Antibody substitutions at a surface of the cell division protein SepF

How does an antibody hold on to a surface that is partly greasy and partly charged? Our site on SepF, a cell division protein from the Terrabacteria group, poses that problem. A helix mixes leucines and isoleucine with threonines and glutamates, and the neighbouring strands and loops add both acids and lysines. Covering nonpolar atoms is generally favourable, but every polar group that loses its water needs some compensation.

The target sequence, which may be a single domain of the protein, is: MSLFNKKNNEPVSDIGFDALKFFRVSDSSKIYEYAEEIMHRVPIVINLSDCLITEANEVLLFLTGVLYACDGEIVKIQDKIYLMAQKSDLNGPTLKRFISEYSSKK

We start from this antibody Fv: VH: EVQLVQSGAEVKKPGESLKISCKGSGYTFTSYDIGWVRQMPGKGLEWMGIIDPDDGKIRYSPSFQGQVTISADKSITTAYLQWSSLKASDTAMYYCARIDTSDPITTFHWGQGTLVTVSS VL: DIVMTQTPLSSPVTLGQPASISCRSSQSFSFPPLRTFFYWLQQRPGQPPRLLIYEVSKRASGVPDRFSGSGAGTDFTLKISRVEAEDVGVYYCMQALQAPFTFGGGTKVEIK

The predicted pose of the binder on its target:
């Protein structure tokens, strides 16, 4: 199955796990870790479902500032779930497929 | 259908205790935060605080920290706002709201309000 | 705390005429991502508030296009191009940028 085969000439993962890091966030204690990933051009998926909205907004505010500085963008995938990456990577085939497959269009 | 049904109007004297309720239905109660908003007569809106009913995490507005207690009982899908000793200045309409995180973060599904009147 | 200052306190308007409501924030929203956390609410008489505008200028679902929001920096404006009887109520700006979330003092729109 192509999901587990890394011999493709285009190293695009159908499940997105090869290129993305996933974080389930409960507070702002690790926000610098998330920022460091963005600055090193690692796409991240932030799940804020365990945060109070006040803490979720603190995380979003900080990371959107980092994204702005790094010419990145935030994409809402589902309720409280956000993809954060540099714009150049968002235009690539892996992240476009991820967004197309998992994004809520609401 | 999401519904938040608040307890009925209260008429109290200064110094009395009070606990008002907000019962959620039509959704998974533990999946959404519940906020409380005060509106004094003829005045604007004031955010009092917020609770995650799943784990009991609370964030109070500094103006209300130590003045009220926010709580929830997930077994009966109910959030509470409580005073140990009411003051006349607590006379207000109190709204609970489920915070809708789907679009946008601050959209609320509101209860009908509970009017609390505190007079000697 | 972020202070939200609204003007006017009251806006009596002839039916069918425009209304304009201003909100000034003690925190600048010049940094574009911060605009995500600016809202306008409407509270009709005897009702809870409801969302009218989000992200400074985006209309919430079911909000007529006669409502428009604009602004940058610290200064924001809600406009109603043609006031209708159903628009009577109090309008609030709101920030969710940082806790405590805060509201403007409100602007009462009424038919004169």
């Amino acid at each position: 199955m192509s999901l587990f085969n890394k011999k493709n000439n285009e190293p695009v993962s159908d499940i997105g796990f090869d290129a993305l890091k996933f974080f389930r966030v409960s507070d702002s204690s690790k926000i610098y870790e998330y920022a460091e990933e963005i600055m090193h051009r690692v796409p991240i998926v932030i799940n804020l479902s365990d945060c109070l909205i006040t803490e979720a907004n603190e995380v979003l505010l900080f990371l959107t500032g980092v994204l702005y500085a790094c010419d990145g963008e935030i994409v809402k995938i589902q309720d409280k779930i956000y993809l954060m990456a540099q714009k150049s990577d968002l235009n690539g085939p892996t992240l476009k497929r991820f967004i197309s497959e998992y994004s809520s269009k609401k | 259908e999401v519904q938040l049904v608040q307890s009925g109007a209260e008429v109290k004297k200064p110094g009395e205790s009070l606990k008002i309720s907000c019962k959620g239905s039509g959704y998974t109660f533990t999946s959404y935060d519940i906020g409380w908003v005060r509106q004094m007569p003829g005045k604007g809106l004031e955010w009092m605080g917020i609770i995650d009913p799943d784990d009991g995490k609370i964030r109070y507005s500094p103006s209300f920290q130590g003045q009220v207690t926010i709580s929830a009982d997930k077994s009966i899908t109910t959030a509470y706002l409580q005073w140990s000793s009411l003051k006349a200045s607590d006379t207000a309409m109190y709204y609970c709201a489920r915070i809708d995180t789907s679009d946008p973060i601050t959209t609320f599904h509101w209860g009908q309000g509970t009017l609390v009147t505190v007079s000697s | 705390d972020i202070v939200m200052t609204q003007t006017p306190l009251s806006s009596p308007v002839t039916l069918g005429q425009p209304a304009s409501i201003s909100c000034r924030s003690s925190q600048s929203f010049s940094f574009p991502p911060l605009r995500t956390f600016f809202y306008w609410l409407q509270q009709r008489p005897g009702q809870p508030p409801r969302l009218l505008i989000y992200e400074v200028s985006k209309r919430a679902s079911g909000v007529p296009d006669r409502f428009s929001g604009s602004g940058a920096g610290t200064d924001f404006t809600l406009k109603i191009s043609r006031v209708e009887a159903e628009d009577v109520g109090v309008y609030y700006c709101m920030q969710a940028l940082q806790a405590p979330f805060t509201f403007g003092g409100g602007t009462k729109v009424e038919i004169k």

Every structure and binding outcome here comes from a prediction model, and none is measured. Binder residues carry the label VH or VL, for the heavy or light variable domain, and unlabelled residues belong to SepF. Numbering runs sequentially along each chain and follows no antibody scheme. Each candidate is made from, and compared with, the best design so far, which we call the current lead.

Candidate 1. We begin in CDR-H2 with VH R59L. The arginine lies against T54 on the SepF helix and forms a salt bridge with E58. With leucine, predicted affinity falls, and the starting design remains the current lead. The new complex is too uncertain for us to read its contacts, but leucine cannot pair with a glutamate, so the missing charge is a plausible cause.

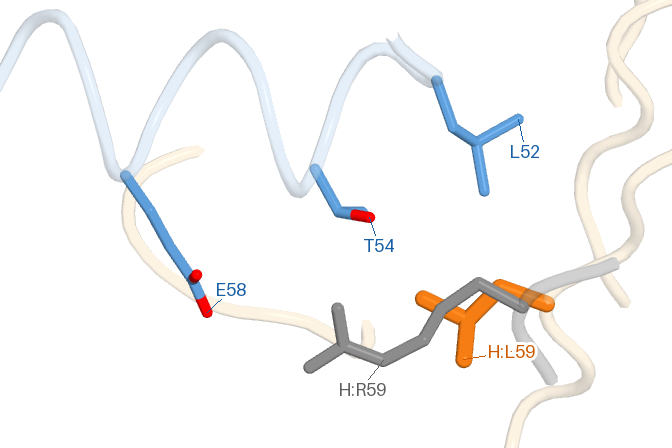
VH R59L is shown with SepF L52, T54 and E58, with the old side chain gray, the new one orange and target residues blue. The close-ups each come from a single predicted structure, whose polar contacts are dashed; the text follows the consensus of the predictions, so the two can differ.

Candidate 2. VH D103R reverses a charge in CDR-H3, where the aspartate only grazes K76. Computed binding is about the same, and we keep the aspartate. The arginine reaches L60 and I74, and there is a backbone hydrogen bond to Y82. Meanwhile VH W47 leaves T54 and VH D52 leaves L52, so the gains and losses may cancel.

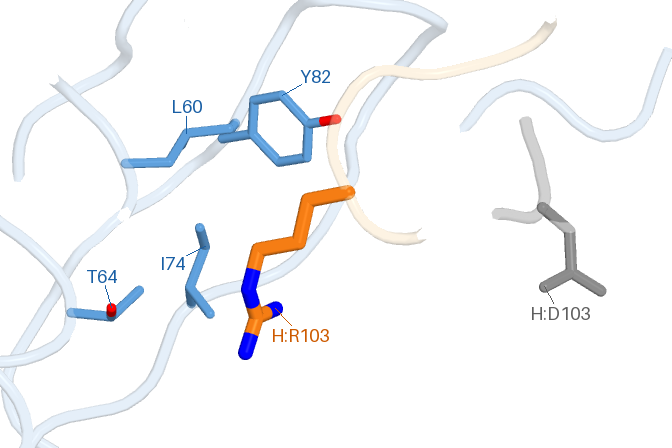
VH D103R is shown with SepF L60, T64, I74 and Y82, with the old binder laid onto the new pose.

Candidate 3. In CDR-L3, VL F101L replaces a phenylalanine that rests on I53 and T54, at the start of the helix. This candidate is expected to be a weaker binder, and we set it aside. No reliable arrangement of the complex emerges. Since leucine is also hydrophobic, we can infer that the size or flat shape of the ring matters.

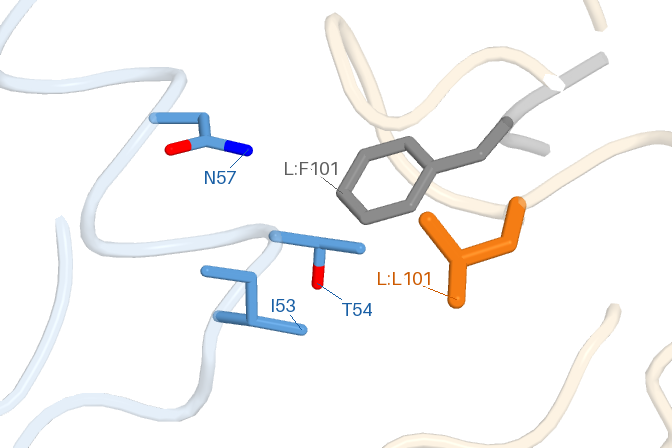
VL F101L appears beside SepF I53, T54 and N57.

Candidate 4. VL P33W changes a CDR-L1 proline that touches T64, farther along the helix. It comes out ahead in the prediction and becomes the current lead. Tryptophan keeps T64 and extends to L67 and the strand residues E73 and I74, so its broad ring probably covers surface that proline cannot reach. Other shifts may contribute: VH R59 gains a salt bridge with E55, VH D103 gains one with K76, and VL F31 moves from Y68 to L61, although VH I99 loses I53.

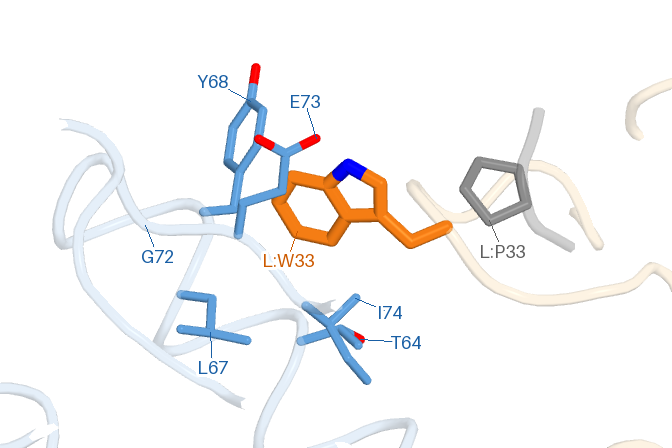
VL P33W is shown with SepF T64, L67, Y68, G72, E73 and I74, with the old binder superimposed on the new pose.

Candidate 5. VL F101G puts glycine in place of the ring that meets I53 and T54. Predicted affinity falls sharply, and the phenylalanine stays. The antibody cannot be placed on SepF with confidence. Having no side chain, glycine probably leaves a hole at the interface and may also loosen the loop.

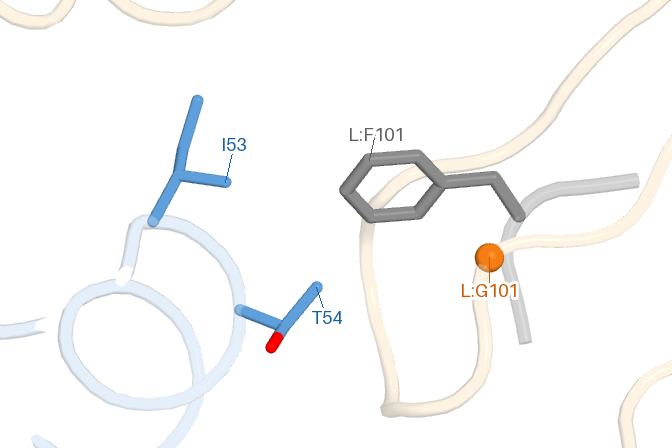
VL F101G is drawn next to SepF I53 and T54.

Candidate 6. Back in CDR-H3, VH P104E replaces a proline that makes only glancing contact with K106. The predicted effect is positive, and this substitution joins the tryptophan in the current lead. Yet the glutamate has no consistent partner on SepF, so the contacts do not explain the gain. A freer backbone or a general attraction to nearby lysines is possible, but both are conjecture.

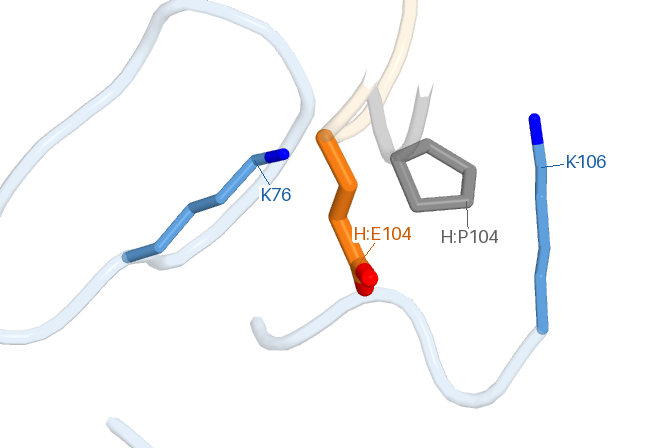
VH P104E is shown with SepF K76 and K106.

Candidate 7. In the same loop, VH S102D alters a serine that just brushes D79. Predicted affinity is essentially unchanged, so we retain the serine. The new aspartate sits close to the like charge of D79, while VH E104 settles against K76 and Y82. That added packing may offset some repulsion.

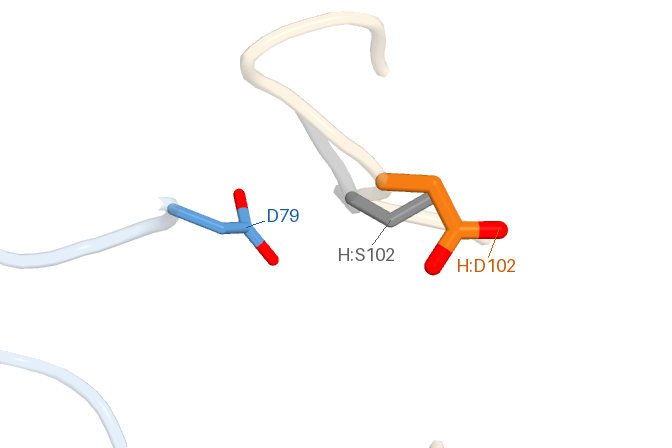
VH S102D appears with SepF D79.

Candidate 8. VL A96S adds a hydroxyl to a CDR-L3 residue whose backbone forms a hydrogen bond with N57. The candidate comes out level in the prediction and is not carried forward. Serine preserves the bond, as we might expect of a main-chain interaction. Contacts gained between VL W33 and G72 and between VL L97 and L61 bring no evident benefit.

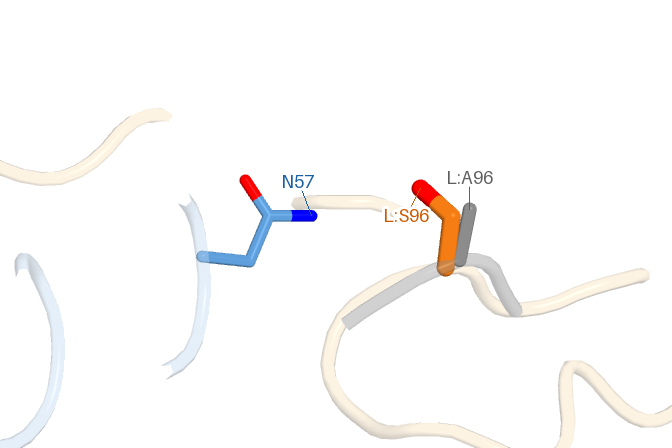
VL A96S is drawn beside SepF N57.

Candidate 9. Next is VH R59H. In the current lead, this arginine lies on T54 and pairs with both E55 and E58. Computed binding goes down a long way, and we keep arginine. Histidine only skims L52 and T54, with no salt bridges. VH W47 loses T54 and VL W33 loses T64, though VH K57 gains a hydrogen bond to the S26 backbone. Histidine is short and mostly neutral, so, like leucine, it suggests that this position needs both reach and positive charge.

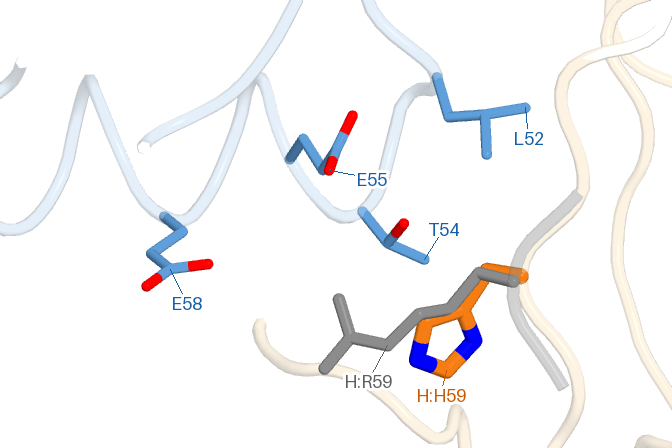
VH R59H is shown among SepF L52, T54, E55 and E58.

Candidate 10. VL F101Q offers I53 and T54 an amide in place of the phenyl ring they normally touch. It comes out far behind in the prediction and is dropped. We have no trustworthy structure to inspect, but a flexible, polar side chain is probably a poor cover for the hydrocarbon of I53.

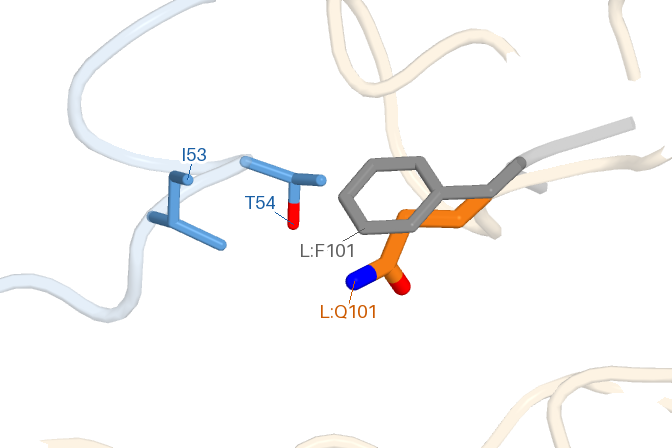
VL F101Q appears alongside SepF I53 and T54.

Candidate 11. VL F101W exchanges that same ring, on I53 and T54, for an indole. Computed binding holds about steady, and the current lead keeps phenylalanine. Tryptophan rests on the same residues, although VH R59 no longer lies against T54. The site appears to accept a larger aromatic group without rewarding the extra bulk.

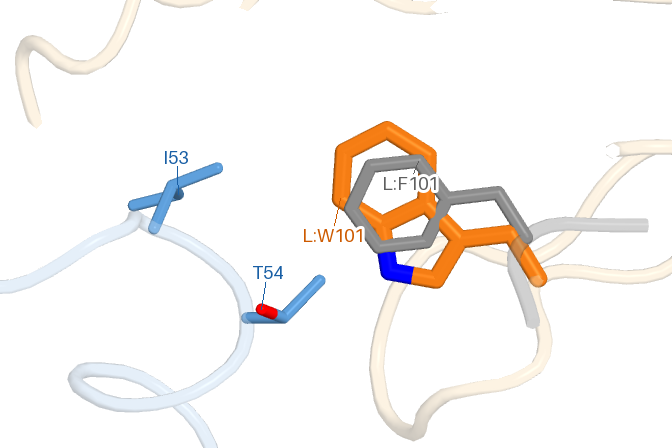
VL F101W is shown with SepF I53 and T54.

Candidate 12. VL W33N changes the CDR-L1 tryptophan, which now spans T64, L67, Y68, E73 and I74. The predicted effect is negative, so the tryptophan remains. Asparagine makes only faint contact with E73 and I74. Taken with the original proline, this suggests that a small side chain cannot bridge the helix and the adjacent strand.

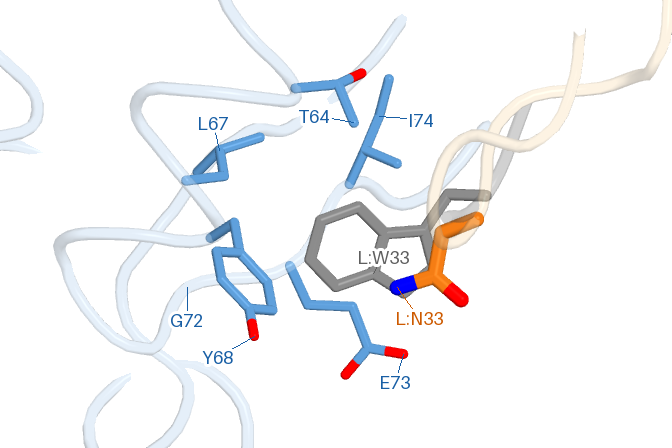
VL W33N is drawn with SepF T64, L67, Y68, G72, E73 and I74.

Candidate 13. VL F101A puts a methyl group where phenylalanine contacts I53 and T54. This candidate is expected to be a much weaker binder, and we leave it behind. Its placement on SepF is uncertain. Alanine is nonpolar but presumably too small, which fits the pattern that only aromatic residues, among those tried here, sustain predicted binding.

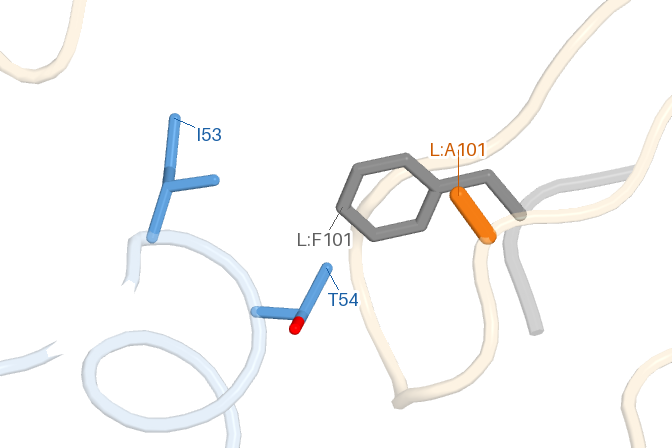
VL F101A appears next to SepF I53 and T54.

Candidate 14. We move to CDR-H1 for VH D33G, where the aspartate forms a hydrogen bond with the backbone of I53. Computed binding goes down, and the current lead stands. Glycine lacks that bond and scarcely reaches L52, and VH K57 also loses its contact with L52. The likely cost is an anchor to the target's main chain.

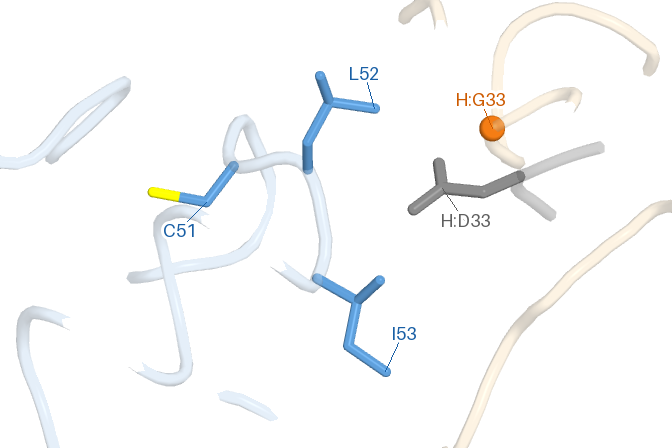
VH D33G is shown with SepF C51, L52 and I53.

Candidate 15. In CDR-H2, VH K57L replaces a lysine that leans on L52 and donates a hydrogen bond to the backbone of D50. Predicted affinity falls, so lysine is retained. Leucine still meets L52 but cannot supply the hydrogen bond, and the salt bridge from VH D103 to K76 also disappears. We can infer that the lysine's amino group contributes something beyond its hydrocarbon stem.

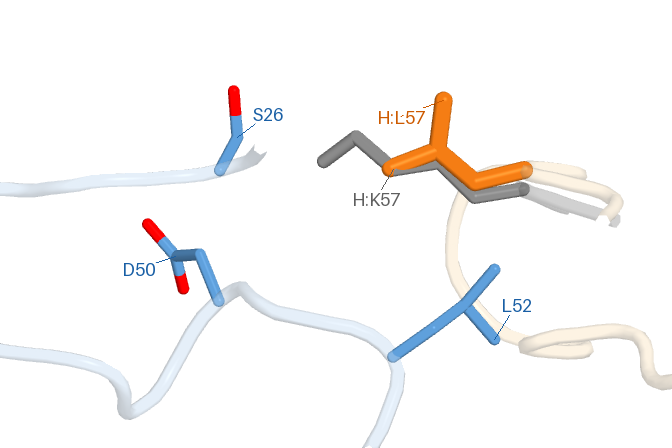
VH K57L is drawn beside SepF S26, D50 and L52.

Candidate 16. VL L34E changes a CDR-L1 leucine that nestles against L60, L61 and T64. The candidate comes out behind in the prediction and is not kept. Glutamate finds no lasting contact, and its neighbours shift too: VL P32 loses Y68, and VL W33 loses L67 and E73. A carboxylate probably prefers water to this nonpolar stretch of helix, disturbing the loop around it.

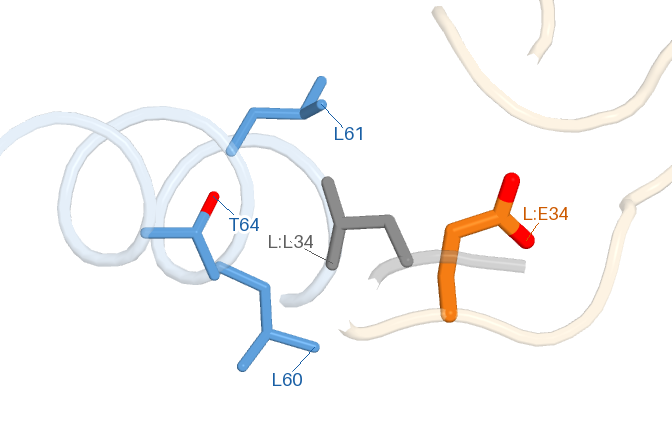
VL L34E appears with SepF L60, L61 and T64.

Candidate 17. VH S31K lengthens a CDR-H1 side chain that has only marginal contact with K80. The predicted effect is roughly neutral, and serine stays. Lysine is just as loosely engaged with K80, while K76 switches its salt bridge from VH D103 to VH E104. This position seems too peripheral for the added charge to matter much.

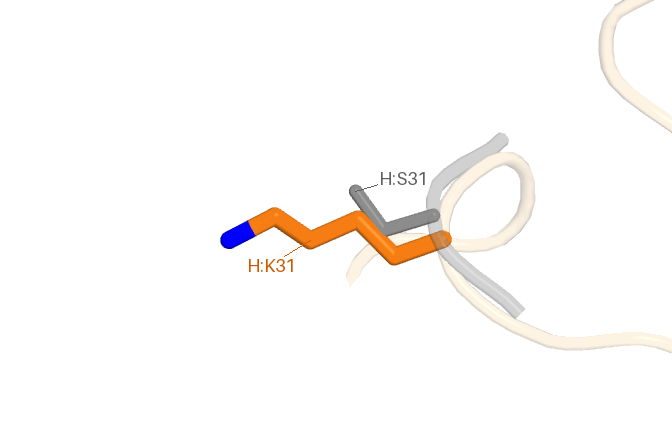
VH S31K is shown with no SepF residue close enough to be drawn.

Candidate 18. VH D33Q swaps the aspartate that bonds to the I53 backbone for a longer, neutral amide. Predicted affinity rises, and this becomes the current lead. Glutamine forms hydrogen bonds with the backbone of both C51 and I53 and lies against L52. Elsewhere, VH K57 meets S26 and VH D103 gains a hydrogen bond to Y82, while VH D52 loses L52. The likely advantage is that an amide can both donate and accept hydrogen bonds, whereas aspartate only accepts and glycine has no side chain to offer.

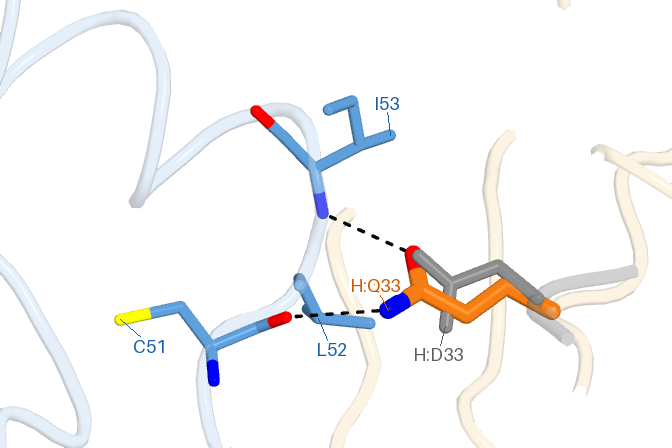
VH D33Q is drawn with SepF C51, L52 and I53.

The best design overall therefore carries VL P33W, VH P104E and VH D33Q. It is expected to be a much stronger binder than the starting design, and its interface is modelled with confidence.

Its sequence is: VH: EVQLVQSGAEVKKPGESLKISCKGSGYTFTSYQIGWVRQMPGKGLEWMGIIDPDDGKIRYSPSFQGQVTISADKSITTAYLQWSSLKASDTAMYYCARIDTSDEITTFHWGQGTLVTVSS VL: DIVMTQTPLSSPVTLGQPASISCRSSQSFSFPWLRTFFYWLQQRPGQPPRLLIYEVSKRASGVPDRFSGSGAGTDFTLKISRVEAEDVGVYYCMQALQAPFTFGGGTKVEIK

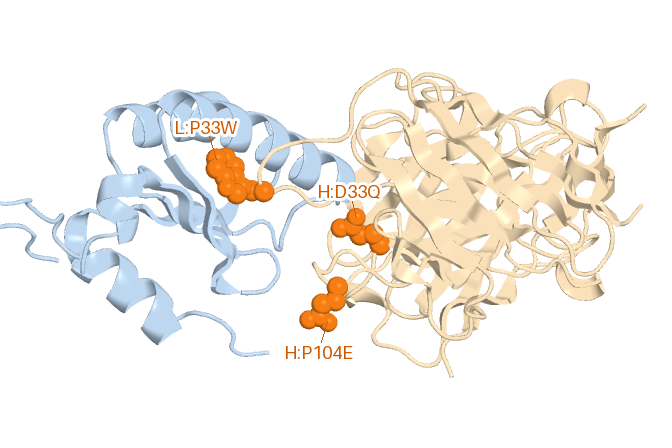
The whole final complex is shown with SepF pale blue, the antibody pale orange and the side chains that differ from the start as orange spheres.

So what does this target want from a binder? At the start of the helix, the predictions favour an aromatic residue at VL 101, either phenylalanine or tryptophan, over I53 and T54. Alongside it they favour arginine at VH 59, with the length and charge to pair with E55 and E58. Farther along, they favour nonpolar coverage, with leucine at VL 34 against L61 and T64, and a broad tryptophan at VL 33 reaching from the helix to the strand.

The SepF backbone from D50 to I53 appears to call for hydrogen-bonding partners, and glutamine at VH 33 and lysine at VH 57 fare best among the residues tried. Glutamate is preferred to proline at VH 104, for reasons the contacts leave open. The substitutions tried at VH 31, VH 102, VH 103 and VL 96 make little predicted difference, even when new contacts appear.

The predictions argue against giving up the aromatic ring at VL 101, shrinking VL 33, putting an acid at VL 34, or removing the polar groups at VH 33, VH 57 and VH 59. They favour a binder that covers the nonpolar patches of SepF and gives the neighbouring glutamates and backbone groups suitable partners.